# Nanobody mutations at a mixed apolar and charged site on a Streptomyces regulatory protein

A surface of valine, alanine, methionine and proline offers a binder few side chains to hydrogen-bond with, and the arginines and glutamates among them are costly to bury without a partner. This site, on a regulatory protein from Streptomyces (possibly a single domain of it), posed both problems for a 115-residue nanobody. None of the binders was made or assayed, and all structures and effects on binding are computed predictions.

Target sequence: MQGIPVDPTRLGRFMVVAPPTPRVTPEGEQRRDRDGRPQWVVAVAVRRPERRAEMVEIVVPGDPGAGLSEGMPVHLDDLECTFWAVGDRSGLSWRASAVTAVSASAAAGSSGGGRKSVASGGER

Starting nanobody: QVQLQESGGGLVQAGGSLRLSCAVSGITISNYFMYWYRQAPGKQRELVAIITSGGDTFYADSAKGRFTISRDNTKNTVYLQMDNLKPEDTAVYYCNARKGADSYWGQGTQVTVSS

The predicted pose of the binder on its target:
């Protein structure tokens, strides 16, 4: 099993700690997944009761959007963890299909929340 | 006007320690996430450490166990304690303050680790 599904609600609460950045090669070209979608990285803190918060870097397909900034609580969709080992080095990699702001998601629930967006006040 | 001024860099032997400081004026760092980045010649800038406005700390894998970020709100200053330094830690170290769309950078301080 290459990717192990993880229930993010059992892992803890997530907060963005650095803005999303393109995942790049040393030459500066953005890496792409097998479907050709550009990869992005979102650094999030995982906070659990009675434990130190830890940072994980979440790889996502496509630009997660300008609305993610440091300090925002987020949900992670389809979170997966993969073990990797190369020689004597090993670690965890993390992937999600989306990272979305909790305040917008929580306010909306499953139906639209109806609150005005705080980004740009204009109506169209 | 916002200024971030790094200091404390220099030449140090492998295995040694340095403490970097980032003195900030023009903003109150307590409301900001503070970062240390580094850039070695010919390499891309990389994240080293984060301290959130709430005081939580996070580290890149290359820094874990050796570096410690901290801050002193009364001095409006952020620190990076670097222990057990290795030649691969040689880089220019930059301080960064972020809050939403605001992003401020220092000019950097050189750290050189010789064998």
């Amino acid at each position: 099993m290459q990717g192990i599904p993880v229930d993010p609600t059992r892992l803890g609460r997530f907060m963005v700690v650095a803005p999303p950045t393109p995942r790049v090669t040393p030459e500066g070209e953005q890496r792409r997944d097998r479907d050709g979608r550009p990869q992005w990285v979102v650094a999030v803190a995982v906070r659990r009761p009675e434990r130190r918060a830890e940072m994980v870097e979440i790889v996502v397909p496509g630009d997660p959007g300008a609305g993610l900034s440091e300090g925002m609580p987020v949900h992670l969709d389809d979170l997966e963890c993969t073990f990797w080992a190369v020689g004597d080095r090993s670690g965890l990699s993390w992937r999600a299909s989306a990272v979305t702001a909790v305040s917008a998601s929580a306010a909306a629930g499953s139906s639209g929340g109806g609150r005005k967006s705080v980004a740009s006040g204009g109506e169209r | 006007q916002v200024q971030l001024q790094e200091s404390g860099g220099g030449l140090v032997q492998a295995g040694g320690s340095l403490r970097l400081s980032c003195a900030v004026s023009g903003i109150t760092i307590s409301n900001y996430f503070m970062y240390w980045y580094r850039q070695a010649p010919g390499k891309q800038r990389e994240l080293v450490a984060i301290i959130t406005s709430g005081g939580d700390t996070f580290y890149a894998d290359s820094a874990k166990g050796r570096f410690t970020i901290s801050r002193d709100n009364t001095k409006n200053t952020v620190y990076l304690q670097m222990d057990n330094l290795k030649p691969e830690d040689t880089a220019v170290y930059y301080c960064n303050a972020r809050k939403g769309a605001d992003s401020y950078w220092g000019q950097g301080t050189q750290v050189t680790v010789s064998s």

Residues are numbered sequentially along each chain, without an antibody numbering scheme. In the starting model, binder Phe33 and Tyr35 of CDR1 and Ile50 and Phe58 of CDR2 gathered around target Val17. Binder Asp56 paired with target Arg47, while CDR3 reached target Pro19 and Glu70. Each variant was built from the best design so far and compared with it. All mutations were in the binder.

## Polar contacts of the three CDRs

The CDR1 mutation p.Tyr35Val was predicted to be strongly deleterious and was not kept. Tyr35 had hydrogen-bonded to the backbone of target Val17 and rested against Ala18, whereas the variant could not be placed reliably on the target. Valine is short and has no hydroxyl, so it probably could neither reach this surface nor replace the bond.

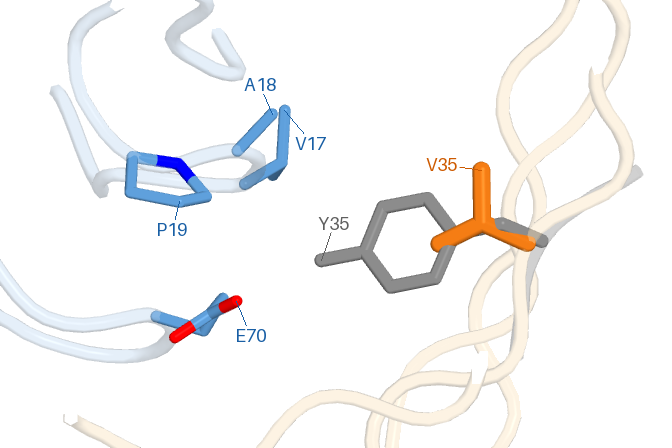
Close-up of p.Tyr35Val near target Val17, Ala18, Pro19 and Glu70, with the old side chain in gray, the new one in orange and target residues in blue. These views use one predicted model apiece and draw its polar contacts as dashes; only those that persist from model to model count as bonds in the text.

Combining p.Asp56Gln in CDR2 with p.Lys99Tyr in CDR3 was also predicted to be strongly deleterious. No dependable binding mode remained. Neutral glutamine could not reproduce the salt bridge from Asp56 to target Arg47. Lys99 had bonded to target Glu70 through its backbone, which tyrosine could in principle still do, but the two effects were not separated.

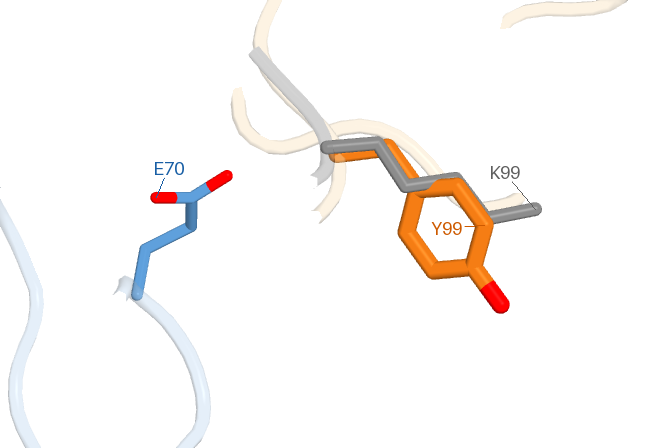
The p.Lys99Tyr mutation near target Glu70, with the variant laid onto the earlier design's pose.

On its own, p.Arg98Thr in CDR3 was predicted to be deleterious. Arg98 had lain against target Pro19, while threonine only grazed Glu70. The complex still formed in the model, but the shorter side chain apparently could not span the distance to the proline ring. The starting design remained the best so far.

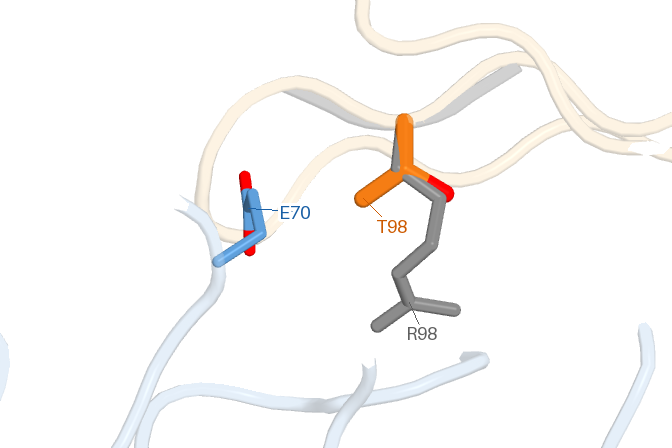
The p.Arg98Thr mutation near target Glu70, with the old binder laid onto the new pose.

## CDR2 and the apolar face

A variant carrying p.Phe58Arg and p.Arg98Ile was predicted to be strongly deleterious. Phe58 had covered target Val17, Ala45, Ala53, Glu54 and Met55, and Arg98 had touched Pro19; the new complex was too uncertain to interpret. Placing a charge over a largely apolar patch may have been costly, although the loss of Arg98 could also have contributed.

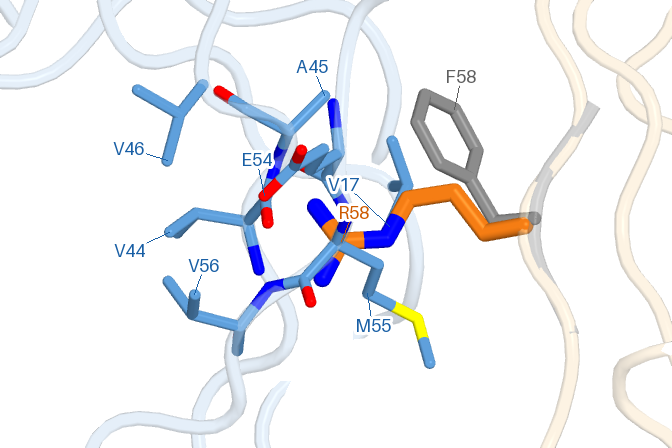
The p.Phe58Arg mutation near target Val17, Ala45, Glu54 and Met55, with the variant laid onto the earlier design's pose.

The single mutation p.Phe58Ser was likewise predicted to be strongly deleterious. With a small polar side chain in place of the ring, the nanobody found no well-defined position. This isolated the effect of position 58 and suggested that the patch around target Val17 and Ala45 needed a sizeable apolar cover.

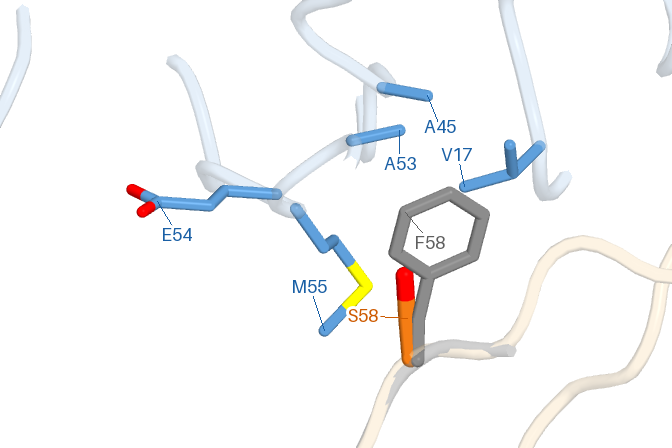
The p.Phe58Ser mutation near target Val17, Ala45, Ala53, Glu54 and Met55, with the variant laid onto the earlier design's pose.

Elsewhere in CDR2, p.Thr52Trp was predicted to be highly deleterious. Binder Thr52 had made only glancing contact with target Met15, and tryptophan left the docking unresolved. A light contact need not mean spare room, and the indole may have crowded the target or the neighbouring binder loops.

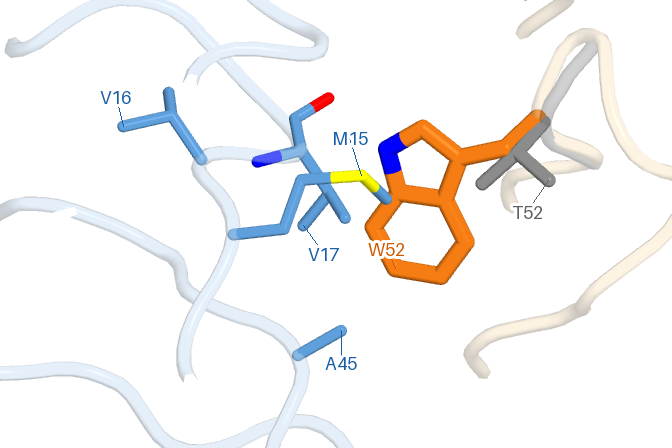
The p.Thr52Trp mutation near target Met15, Val16, Val17 and Ala45, with the variant laid onto the earlier design's pose.

## The CDR1 side of the interface

Together, p.Phe33Leu and p.Lys99Tyr were predicted to be strongly deleterious. Phe33 had spread across target Met15, Val17, Glu70 and Gly71, and the backbone of Lys99 had bonded to Glu70. No credible complex emerged. Leucine lacks the flat face of a ring, but p.Lys99Tyr had already appeared in an unfavourable pair and might equally have been responsible.

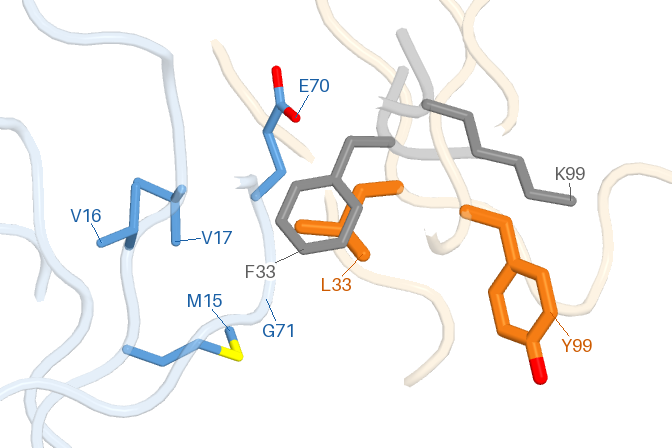
The p.Phe33Leu and p.Lys99Tyr mutations near target Met15, Val16, Val17, Glu70 and Gly71.

For p.Tyr35Asp with p.Phe58Met, the predicted effect was strongly deleterious. Both rings flanking target Val17 were removed, and the binding mode became uncertain. Aspartate was probably too short for the tyrosine's hydrogen bond and brought a charge next to target Ala18. Methionine preserved apolar character at position 58, and its own effect could not be judged.

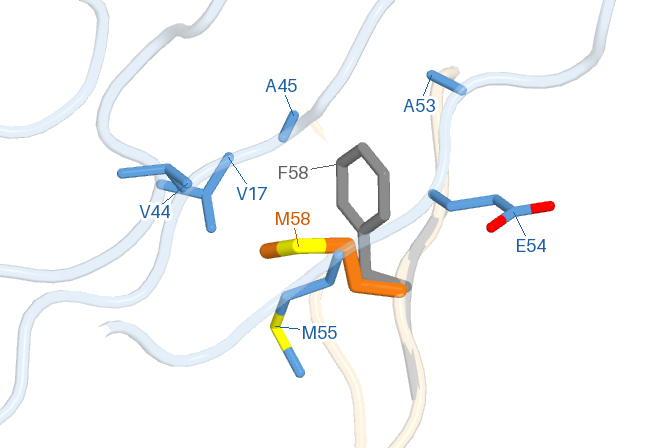
The p.Phe58Met mutation near target Val17, Ala45, Ala53, Glu54 and Met55, with the variant laid onto the earlier design's pose.

Pairing p.Tyr35Met with p.Tyr59Trp in CDR2 was predicted to be severely deleterious. Tyr59 had only brushed target Met55, and the variant gave no trustworthy arrangement. Methionine lacked the hydroxyl for bonding to the target Val17 backbone, consistent with the valine result, though the added bulk at position 59 may also have mattered.

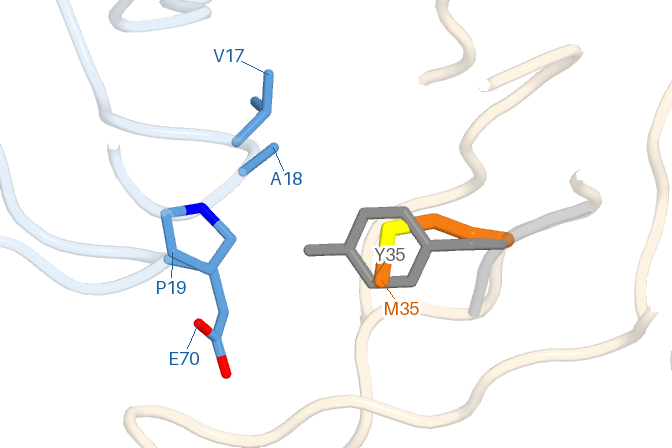
The p.Tyr35Met mutation near target Val17, Ala18, Pro19 and Glu70, with the variant laid onto the earlier design's pose.

The mutation p.Phe33Tyr was predicted to be beneficial, and this variant became the best design so far. Where phenylalanine had touched target Met15, Val17, Glu70 and Gly71, tyrosine lay steadily against Glu70 alone. A hydroxyl might suit this partly polar edge, but no new hydrogen bond was seen, and the contacts did not explain the gain.

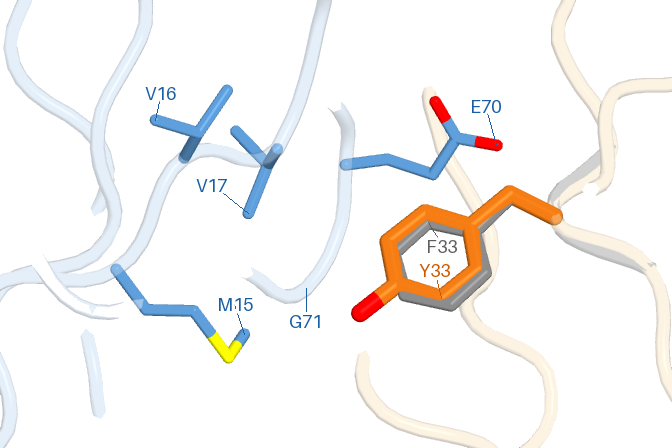
The p.Phe33Tyr mutation near target Met15, Val17, Glu70 and Gly71, with the old binder laid onto the new pose.

On this new background, p.Tyr33Leu with p.Ala101Phe in CDR3 was predicted to be strongly deleterious. Tyr33 had rested on target Glu70, Ala101 had made no persistent contact, and the variant could not be docked with confidence. Losing the ring at position 33 was a plausible cause, as was disturbance of CDR3 by the bulky phenylalanine.

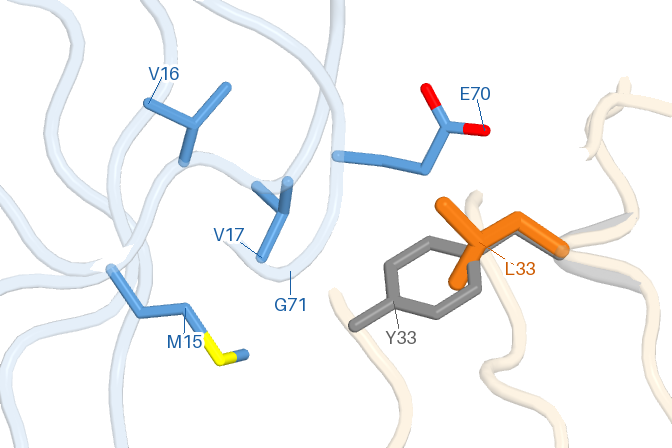
The p.Tyr33Leu mutation near target Met15, Val17, Glu70 and Gly71, with the variant laid onto the earlier design's pose.

Introducing p.Tyr35His and p.Gly100Ser was predicted to be strongly deleterious as well. The hydrogen bonds from Tyr35 to the target Val17 backbone and from the Gly100 backbone to target Glu70 had no reliable counterpart in the variant. Histidine can donate a hydrogen bond but has less reach than tyrosine, and serine may have restricted a CDR3 conformation open to glycine.

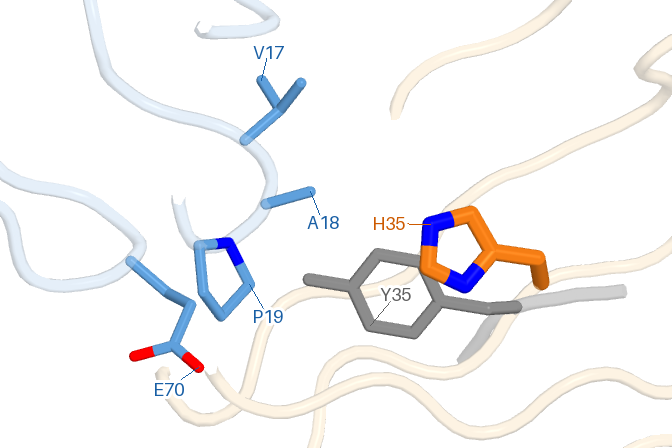
The p.Tyr35His mutation near target Val17, Ala18, Pro19 and Glu70.

## CDR2 near target Val17 and Ala53

The adjacent mutations p.Thr57Arg and p.Phe58Leu were jointly predicted to be beneficial, and both were carried forward with Tyr33. Thr57 had made no steady contact, whereas arginine lightly touched target Ala53. Leucine kept the phenylalanine's contacts with target Val17, Ala45, Ala53 and Glu54 but lost Met55. An aliphatic side chain could evidently cover this patch, although neither mutation could be credited alone.

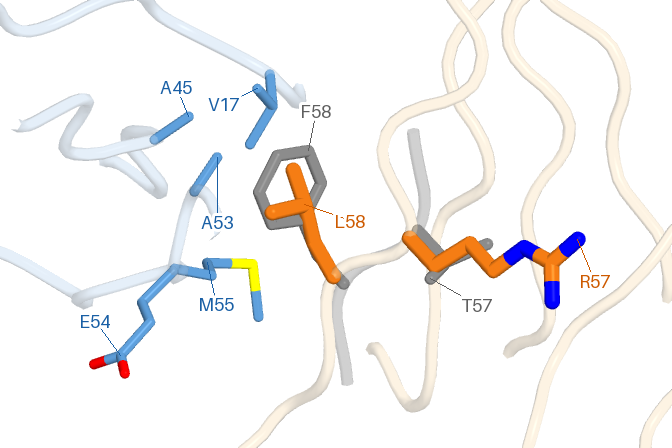
The p.Phe58Leu and p.Thr57Arg mutations near target Val17, Ala45, Ala53, Glu54 and Met55.

By itself, p.Ile50Phe was predicted to be strongly deleterious. Ile50 had sat against target Val17, and phenylalanine left the nanobody without a settled position. Both side chains are hydrophobic, so shape was the likelier problem: the larger, rigid ring may not have fitted among the other binder residues surrounding that valine.

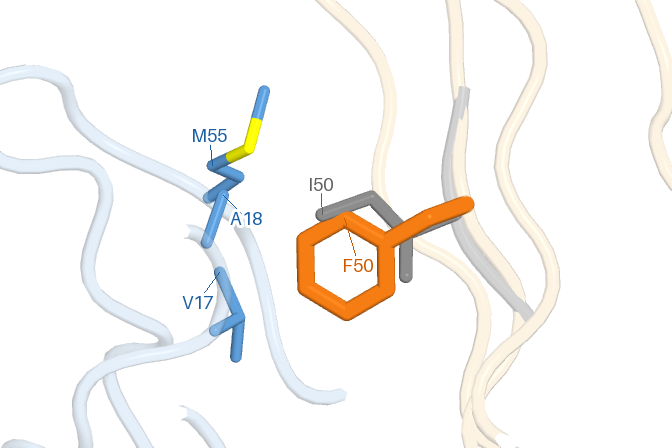
The p.Ile50Phe mutation near target Val17, Ala18 and Met55, with the variant laid onto the earlier design's pose.

## Binder position 33 and the surrounding loops

A variant with p.Tyr33Leu and p.Asp56Gly was predicted to be strongly deleterious. In the best design so far, Tyr33 touched target Val17 as well as Glu70, and Asp56 still paired with target Arg47. Removing both the ring and the carboxylate left no convincing complex, and either loss might have sufficed.

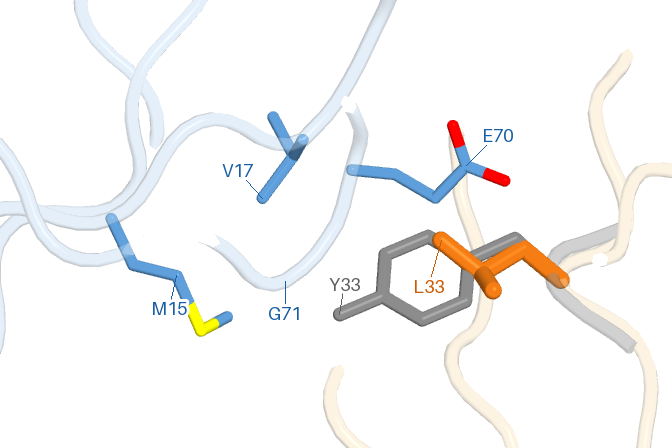
The p.Tyr33Leu mutation near target Met15, Val17, Glu70 and Gly71, with the variant laid onto the earlier design's pose.

When p.Tyr33Lys accompanied p.Gly100His, the effect was again predicted to be strongly deleterious. Both original residues had contacted target Glu70, and the variant's placement was unreliable. Lysine could in principle pair with that glutamate, but it would probably cover target Val17 poorly. Histidine may also have distorted the bonding backbone at position 100.

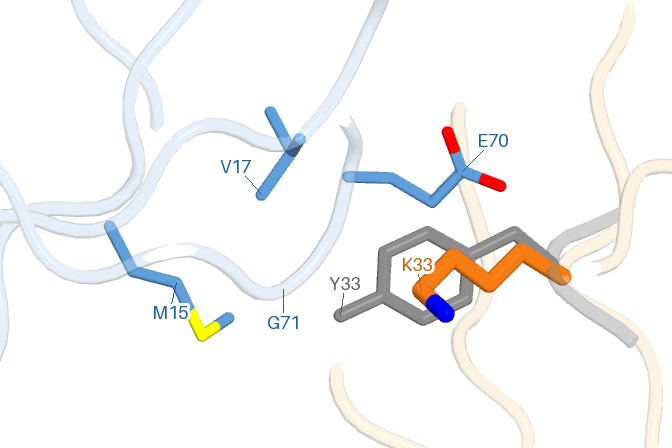
The p.Tyr33Lys mutation near target Met15, Val17, Glu70 and Gly71, with the variant laid onto the earlier design's pose.

The combination of p.Tyr33Ile and p.Tyr59Ser was predicted to be highly deleterious. The model offered no firm replacement for the contacts of Tyr33 with target Val17 and Glu70, or for the marginal one between Tyr59 and target Met55. Like the leucine and lysine results, this pointed to a preference for a ring at position 33, though each involved a second mutation.

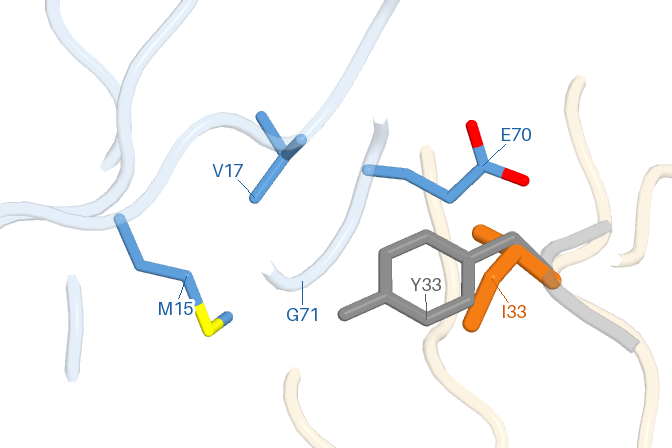
The p.Tyr33Ile mutation near target Met15, Val17, Glu70 and Gly71, with the variant laid onto the earlier design's pose.

Restoring both original phenylalanines, through p.Tyr33Phe and p.Leu58Phe, was predicted to be deleterious and was not retained. Phe33 added target Gly71 to its contacts with Val17 and Glu70, and Phe58 regained target Met55. Wider contact thus did not account for the result. Since Arg57 remained, the advantage of the best design so far depended on Tyr33, Leu58 or both.

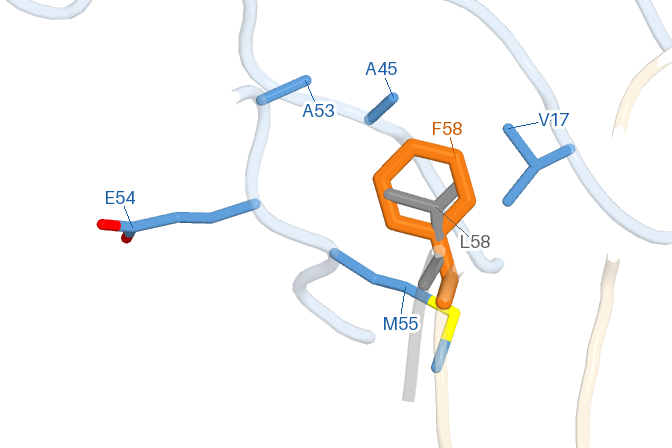
The p.Leu58Phe mutation near target Val17, Ala45, Ala53, Glu54 and Met55.

With p.Ser103Asp in CDR3 as its partner, p.Tyr33Phe was predicted to be beneficial, and both mutations were kept. Phe33 retained contact with target Val17 and Glu70 and added Met15. Neither serine nor aspartate at position 103 steadily touched the target, so any effect there was presumably indirect. Tyrosine had earlier been favoured over phenylalanine, so the gain could not be assigned to the ring change alone.

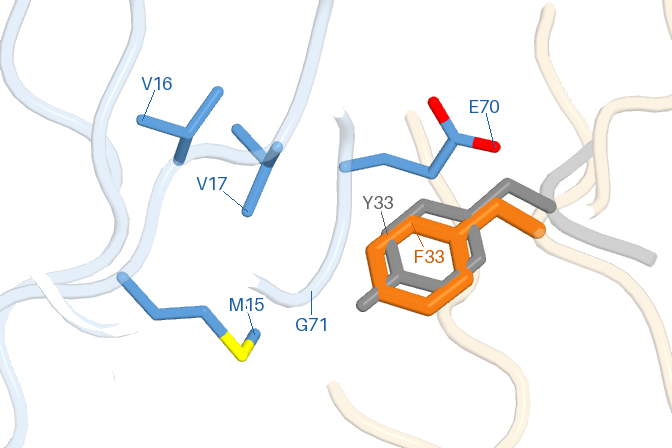
The p.Tyr33Phe mutation near target Met15, Val16, Val17, Glu70 and Gly71.

## The assembled interface

That variant was the best overall. It had a confidently modelled interface and was predicted to be a large improvement on the start, from which it differed by p.Thr57Arg, p.Phe58Leu and p.Ser103Asp.

Final nanobody: QVQLQESGGGLVQAGGSLRLSCAVSGITISNYFMYWYRQAPGKQRELVAIITSGGDRLYADSAKGRFTISRDNTKNTVYLQMDNLKPEDTAVYYCNARKGADDYWGQGTQVTVSS

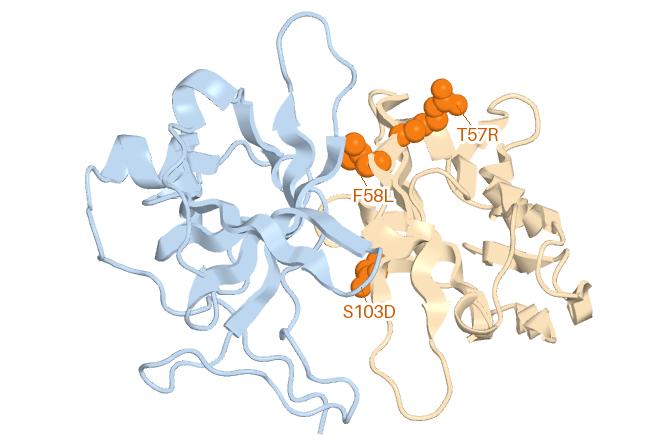
The whole final complex, with the target in pale blue, the binder in pale orange and side chains that differ from the start as orange spheres.

The predictions favoured a closely fitted apolar cluster around target Val17. They favoured an aromatic ring at binder position 33, either phenylalanine or tyrosine depending on context, and tyrosine at 35 for its hydrogen bond to the target backbone. Isoleucine suited position 50. Position 58 called for a substantial hydrophobe over target Ala45 and Ala53, with leucine in the best design. In the final model, binder framework residues Gln44 and Leu47 extended the interface to target Val24 and Met55, respectively.

At the polar edges, the predictions supported keeping binder Asp56 opposite target Arg47, and a long basic side chain at 98, where arginine lay on target Pro19 and formed a salt bridge with Glu70 in the final model. The backbones of binder Lys99 and Gly100 also bonded to Glu70, although positions 56, 99 and 100 were never changed singly. Binder Arg57 ended up close to the like charge of target Arg52, so its own value remained uncertain.

The clearest changes to avoid, according to the predictions, were bulky rings at binder positions 50 and 52 and short side chains at 35, 58 and 98. Non-aromatic residues at 33 were also disfavoured in every combination tried.